# A nanobody against holo-[acyl-carrier-protein] synthase, variant by variant

The surface this nanobody covers on bacterial holo-[acyl-carrier-protein] synthase is made of helices and neighbouring loops, where phenylalanines and other hydrophobic residues lie among positively charged side chains.

Target sequence: MIRGIGTDIIDVKRIRASILRSPAFQKRVFSDNEITYCDEAKGRMRFERYAGRFAAKEAFLKACGTGLSGPFRFNEITVTHTPLKQPEITLMGQTAVTFQQTLGGKMFLSLSHLPQYAIATVLIEK

Starting nanobody: EVQLVESGGGLVQAGGSLRLSCVASGILISDRQMAWYRQPPGNERDWVATIIETVGVLADSVKGRFTVSRDNAKNTLYLQMNSLEPEDTATYYCWDPDKNIWGQGTLVTVSS

The predicted pose of the binder on its target:
Amino acid sequence: MIRGIGTDIIDVKRIRASILRSPAFQKRVFSDNEITYCDEAKGRMRFERYAGRFAAKEAFLKACGTGLSGPFRFNEITVTHTPLKQPEITLMGQTAVTFQQTLGGKMFLSLSHLPQYAIATVLIEK
Amino acid sequence: EVQLVESGGGLVQAGGSLRLSCVASGILISDRQMAWYRQPPGNERDWVATIIETVGVLADSVKGRFTVSRDNAKNTLYLQMNSLEPEDTATYYCWDPDKNIWGQGTLVTVSS
Repeated sequence: MIRGIGTDIIDVKRIRASILRSPAFQKRVFSDNEITYCDEAKGRMRFERYAGRFAAKEAFLKACGTGLSGPFRFNEITVTHTPLKQPEITLMGQTAVTFQQTLGGKMFLSLSHLPQYAIATVLIEK
Repeated sequence: EVQLVESGGGLVQAGGSLRLSCVASGILISDRQMAWYRQPPGNERDWVATIIETVGVLADSVKGRFTVSRDNAKNTLYLQMNSLEPEDTATYYCWDPDKNIWGQGTLVTVSS
């Protein structure tokens, strides 16, 4: 049963500006493994990667709707990769606990980006 | 001692506007993430908005109608609520994730 689907599109320029202005923004929004992954890229691609991760987090929250009743943190909604190198959502810390206690279920992620925009879609199935 | 105090709630007709304030003491809101949640009567707490630095992220149900901001000089978090609907009726809380501290809440009632 599909419990929710969310799609979000993010202006890469907005995310670039936020990261360059504030190291605190970067650390509070992105997990350490996301920062490592995004920073392996150079120039424009680096910020396209960050925008994709941000879009994924927002898409996840949209897919949850009102079902995620409890505290969460953005850097605990993290994009990781499967052994086949496909992106997926992994929840950490208190955010994982909140999700398990409210919605639960299996999450699927699809990402795409261009120089100017990143888009993510998250589907939750239980 | 960390304390969050919300204010600005009240009774408003549908289509109206309110601005909620959350005054913080014991912490500086400028160097952390802050959030707004709301609890409709008889329901669980729902996420409304998060602000990280100058970037606001809003729940889909309020996107385009609400804006989250802060004034670092006043150590105050704001929620601007426009085009209010009866479904927005709730007690609104600000939340500091780092300390896991909530305010006491401010009641917003939107009449049809």

All structures and binding effects here are computed rather than measured, and may be mistaken. Residues are numbered sequentially along each chain, not by an antibody scheme. Each variant is made from the template, the best design so far, and compared with it.

## 1. E53D

Is E53D tolerated without loss of predicted affinity?

Yes, and predicted affinity even improves. In the binder's CDR2, E53 hydrogen-bonds to target S22 and rests against S22 and F25. Aspartate, one carbon shorter, keeps that packing but trades the hydrogen bond for a salt bridge with target R21. The charge is unchanged, so the gain probably comes from placing it better. E53D enters the template.

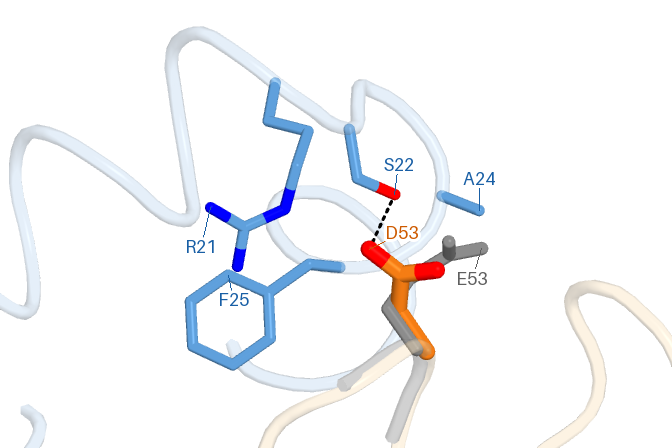
E53D beside target R21, S22, A24 and F25, with the old side chain gray, the new one orange and the target's residues blue. Dashes in these pictures mark polar contacts in a single prediction; the text goes by what most predictions agree on, which may be fewer bonds.

## 2. V57Y

Hypothetically, would V57Y make this nanobody worse at binding or better?

Far worse, by prediction. V57 in CDR2 sits against target F54, E58 and F74. Tyrosine reaches target F25 in place of E58, while binder T54 loses its hydrogen bond to target R21 and binder V55 leaves F25. The large ring seems to displace its own neighbours, and valine stays.

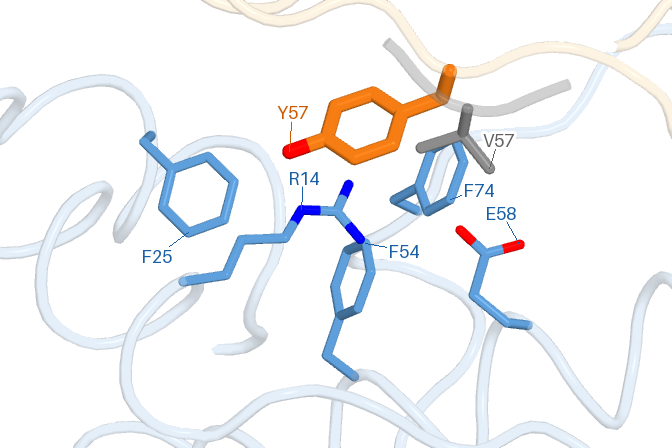
V57Y with target R14, F25, F54, E58 and F74.

## 3. P97V

What is the expected binding outcome of P97V?

Probably unchanged binding. P97 in CDR3 lies against target R73 and hydrogen-bonds to it through the backbone. Valine does both as well, which suggests that neither contact requires the proline ring. The template keeps P97.

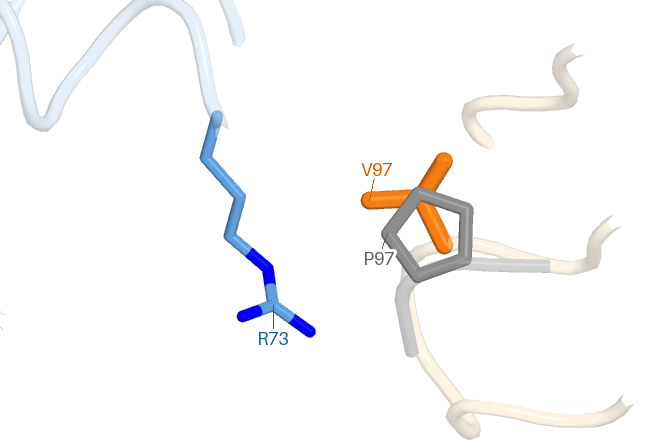
P97V next to target R73.

## 4. Q33L+V55L

Which is predicted to bind more tightly, the Q33L+V55L variant or the template?

The template, by a wide margin. Its Q33 in CDR1 only grazes target R28, F72, R73 and F74, and its V55 in CDR2 leans on target F25. The variant cannot be placed reliably on the target, so there are no new contacts to explain the drop. Neither leucine can be blamed alone, and neither is kept.

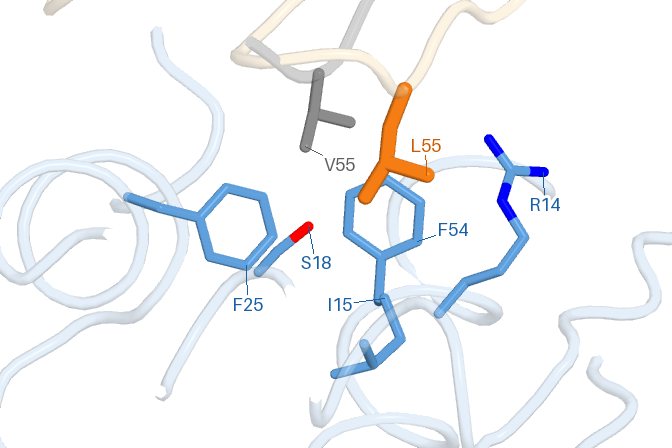
V55L with target R14, I15, S18, F25 and F54.

## 5. T54D+V55F

Does predicted affinity hold up under T54D+V55F?

Yes, it is predicted to rise. In CDR2, aspartate turns the hydrogen bond between binder T54 and target R21 into a salt bridge. Where V55 meets only target F25, phenylalanine spreads across R14, I15, S18, F25 and F54. The backbone of binder G56 gains a hydrogen bond to target R14, binder W47 replaces I52 against target F74, and binder D53 gives up its bridge to R21.

An aromatic ring covering this largely hydrophobic patch is a plausible source of the gain, though the replacements are not tested separately. Both are carried forward.

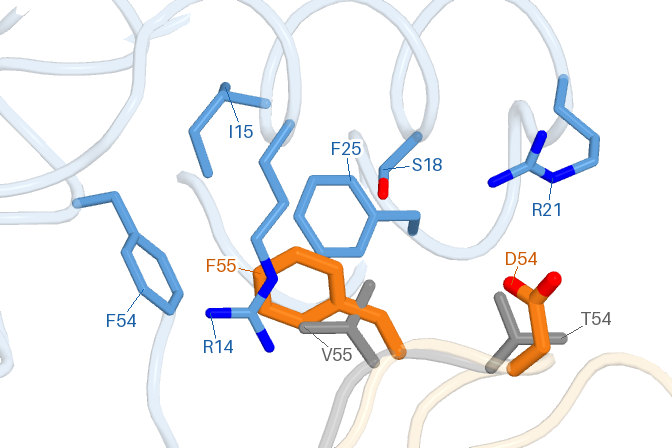
T54D+V55F among target R14, I15, S18, R21, F25 and F54.

## 6. R32H+G56T

Would R32H+G56T be expected to weaken binding or strengthen it?

Strengthen it, according to the prediction. Position 32 in CDR1 only brushes target R28, as arginine or as histidine. Position 56 in CDR2 keeps its backbone hydrogen bond to target R14, and binder Q33 now settles against R28.

These contacts explain little. Removing a positive charge near R28 may help, as may stiffening the loop by replacing glycine. Both replacements join the template.

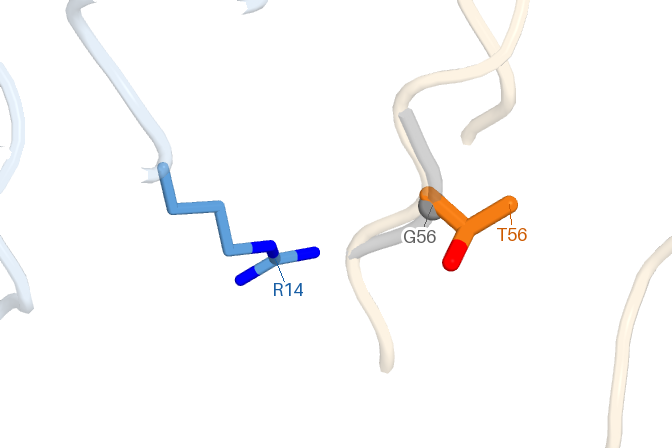
G56T next to target R14.

## 7. D31T+D54I

What is D31T+D54I expected to do to binding?

Probably diminish it greatly. Position 31 in CDR1 keeps its backbone hydrogen bond to target R28. Binder D54 is only in marginal contact with target R21 in this template. Its replacement, isoleucine, makes a backbone hydrogen bond to target R14, while binder T56 loses its own.

Binder I52 and D53 actually gain packing, so the contacts do not readily explain the loss. Removing two negative charges opposite an arginine-rich surface may be the cost. Both aspartates stay.

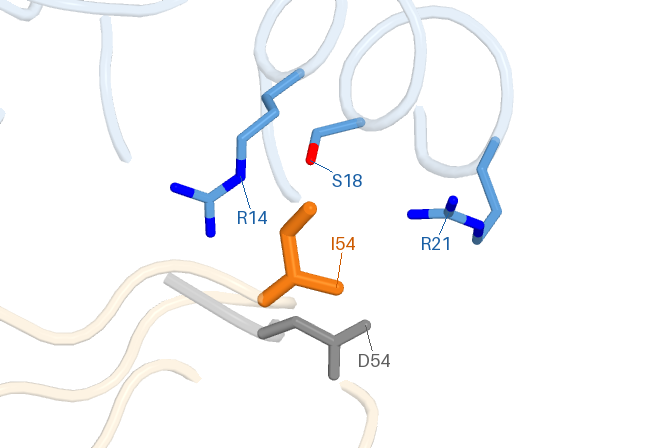
D54I with target R14, S18 and R21, the old binder laid onto the new pose.

## 8. N100K

Between the N100K variant and the template, which has the tighter modelled binding?

The template does. N100 in CDR3 lightly touches target R73, whereas lysine finds no lasting partner. Binder D98 gains a salt bridge with R73, but binder W95 comes away from target F72 and R73, and binder D46 loses its hydrogen bond to target S69. A positive charge near R73 may unsettle the fit along this target loop. N100 remains.

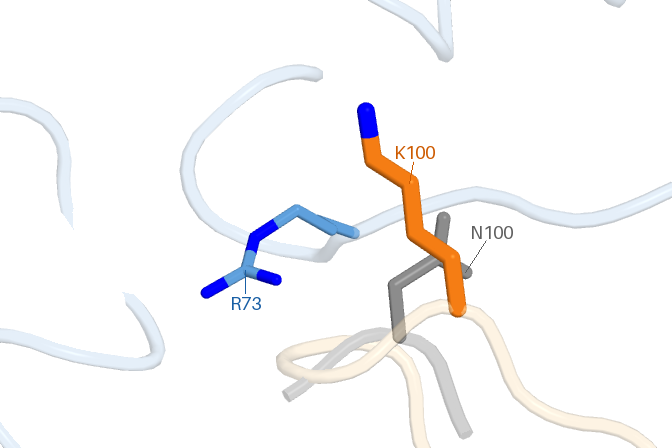
N100K next to target R73.

## 9. D98F

Is D98F tolerated without loss of computed affinity?

No, computed affinity falls sharply. D98 in CDR3 forms a salt bridge with target R28, a residue that phenylalanine hardly reaches. New packing of binder I52 on target V29, and of binder V57 on target E58, does not compensate. As a lone replacement, this is good evidence that the charge pair matters, and D98 stays.

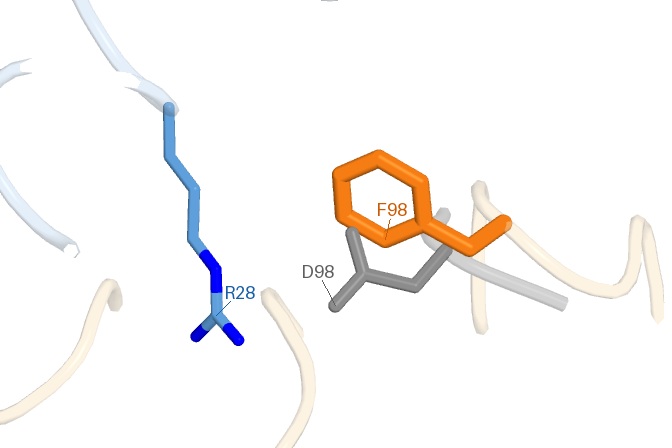
D98F next to target R28.

## 10. H32E+I52E

Hypothetically, would H32E+I52E make binding worse or better?

Much worse, the prediction says. In the template, H32 in CDR1 skims target R28, and I52 in CDR2 rests on target F25 and R28. No dependable bound arrangement emerges for the variant. Glutamates might seem suited to R28, but one at position 52 would put a charge against a hydrophobic ring. That is only a possible cause, and both replacements are dropped.

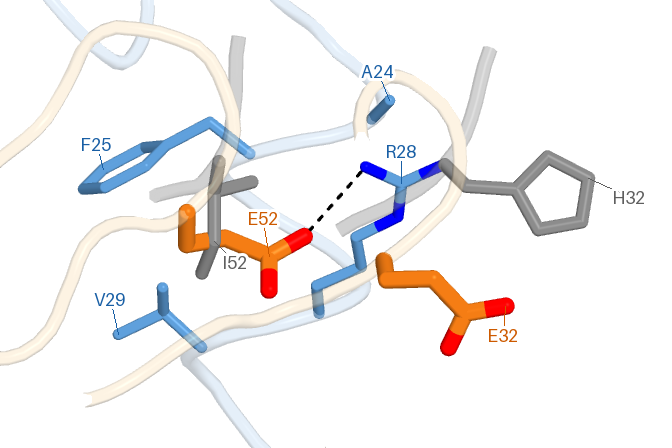
H32E+I52E with target A24, F25, R28 and V29.

## 11. I52V+F55I

What binding outcome is predicted for I52V+F55I?

Probably much weaker binding. In CDR2, valine keeps the contacts of I52 with target F25 and R28 and adds V29. Isoleucine at 55 still meets target R14, F25 and F54, but touches S18 instead of I15. Farther away, binder Q33 slips off target R28 and binder W95 off target R73. The smaller side chains may fill the surface less snugly, though their shares cannot be separated. The template stands.

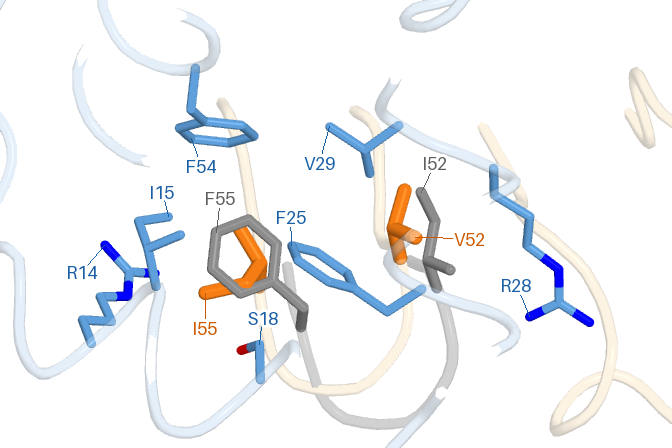
I52V+F55I among target R14, I15, S18, F25, R28, V29 and F54.

## 12. D54P+F55Y

Compare D54P+F55Y with the template: which is expected to bind more tightly?

The template. Proline exchanges the faint contact between binder D54 and target R21 for packing on target S18. Tyrosine keeps the partners of binder F55 and also reaches S18. Binder I52 gains packing, but the hydrogen bonds from binder D53 to target S22 and from binder T56 to target R14 disappear. Proline may reshape CDR2, although the lost charge or added hydroxyl could also contribute. Neither replacement is kept.

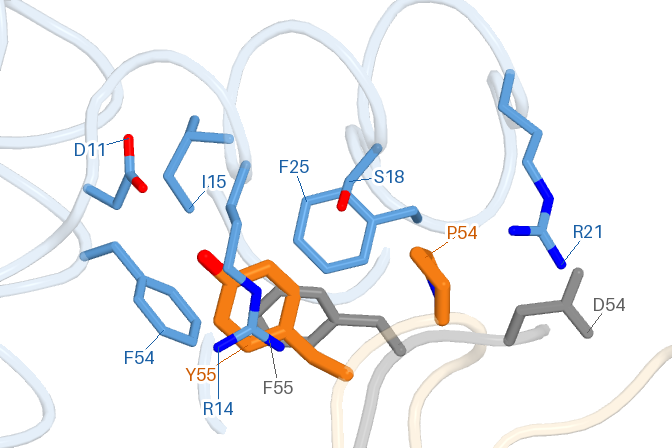
D54P+F55Y among target D11, R14, I15, S18, R21, F25 and F54.

## 13. N100W

Can the nanobody take N100W without losing predicted affinity?

No, predicted affinity drops. Asparagine scarcely meets target R73, while tryptophan lies against target P71, R73 and Q94, and binder W102 also reaches P71. Yet binder W95 loses its contact with R73, as it does with N100K. Larger residues here may disturb W95, at a cost that extra contacts do not repay. The template is unchanged.

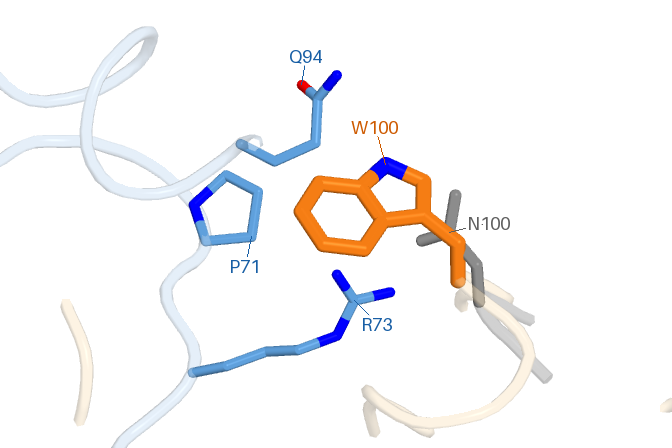
N100W with target P71, R73 and Q94.

## 14. D53L+F55Y

Would D53L+F55Y make modelled binding worse or better?

Worse. Leucine at binder position 53 touches target S22 and F25, but cannot make the aspartate's hydrogen bond to S22. Tyrosine at 55 covers the same target residues as phenylalanine. The lost bond and charge may be responsible, but so may the hydroxyl, since both variants containing F55Y fall behind. D53 and F55 stay.

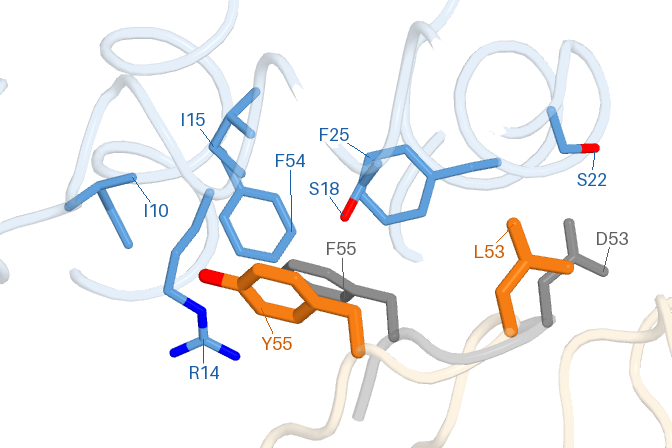
D53L+F55Y among target I10, R14, I15, S18, S22, F25 and F54.

## 15. V57I

What is the expected effect of V57I on binding?

Probably little or none. Isoleucine at this CDR2 position rests on target F54 and F74, just as valine does. The site appears to have room for an extra carbon, though it does not accommodate tyrosine well. With no clear gain, the template keeps valine.

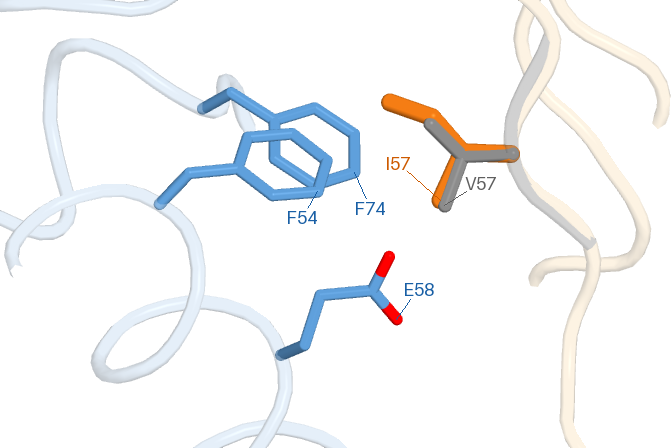
V57I with target F54, E58 and F74.

## 16. D31W+W95M

Which is computed to hold the target more tightly, D31W+W95M or the template?

The template, by far. Position 31 in CDR1 again keeps its backbone hydrogen bond to target R28. In CDR3, W95 spans target P71, F72 and R73, whereas methionine merely grazes P71. In the binder's framework, Y37 loses its contact with P71 and its hydrogen bond to the F72 backbone, and R45 loses its backbone bond to target G70.

The broad ring of W95 may support this whole region, although an effect of D31W cannot be excluded. Neither replacement is adopted.

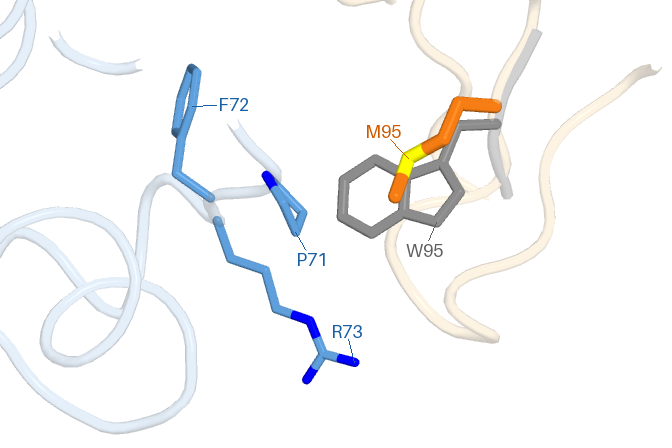
W95M with target P71, F72 and R73.

## The resulting design

The best design is variant 6, which carries R32H+E53D+T54D+V55F+G56T and is predicted to bind far better than the starting nanobody.

Final sequence: EVQLVESGGGLVQAGGSLRLSCVASGILISDHQMAWYRQPPGNERDWVATIIDDFTVLADSVKGRFTVSRDNAKNTLYLQMNSLEPEDTATYYCWDPDKNIWGQGTLVTVSS

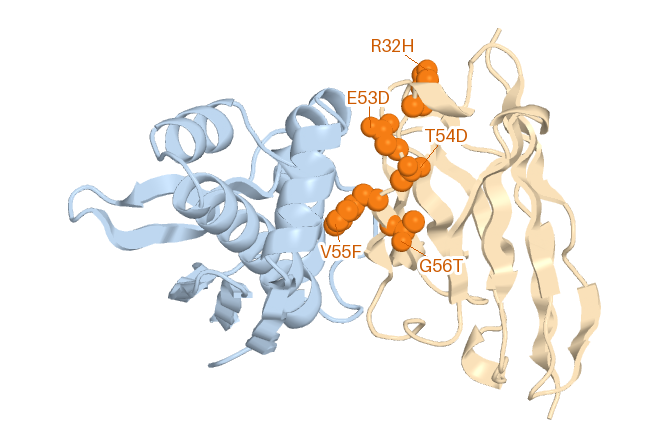
The whole final complex, with the target pale blue, the binder pale orange and the side chains that differ from the start as orange spheres.

## What does this target want from a binder?

The predictions favor a hydrophobic CDR2 face against target F25, F54 and F74. That means isoleucine at binder position 52, phenylalanine at 55, and valine or isoleucine at 57, although the preferences at 52 and 55 rest on paired replacements.

Around that face, they favor acidic binder residues. The clearest cases are D98, paired with target R28, and D53, beside target R21 and S22. The support for binder D31 and D54, as for H32 and T56, is less direct.

Along the target loop from S69 to R73, they favor keeping binder W95 and the framework contacts of Y37, R45 and D46. Binder position 97 accepts proline or valine, and the small, neutral asparagine suits position 100.

The predictions argue against trading the binder's aspartates for hydrophobic residues, and against tyrosine at 57 or lysine or tryptophan at 100. More tentatively, they disfavor a charge at 52 and a smaller residue at 55 or 95.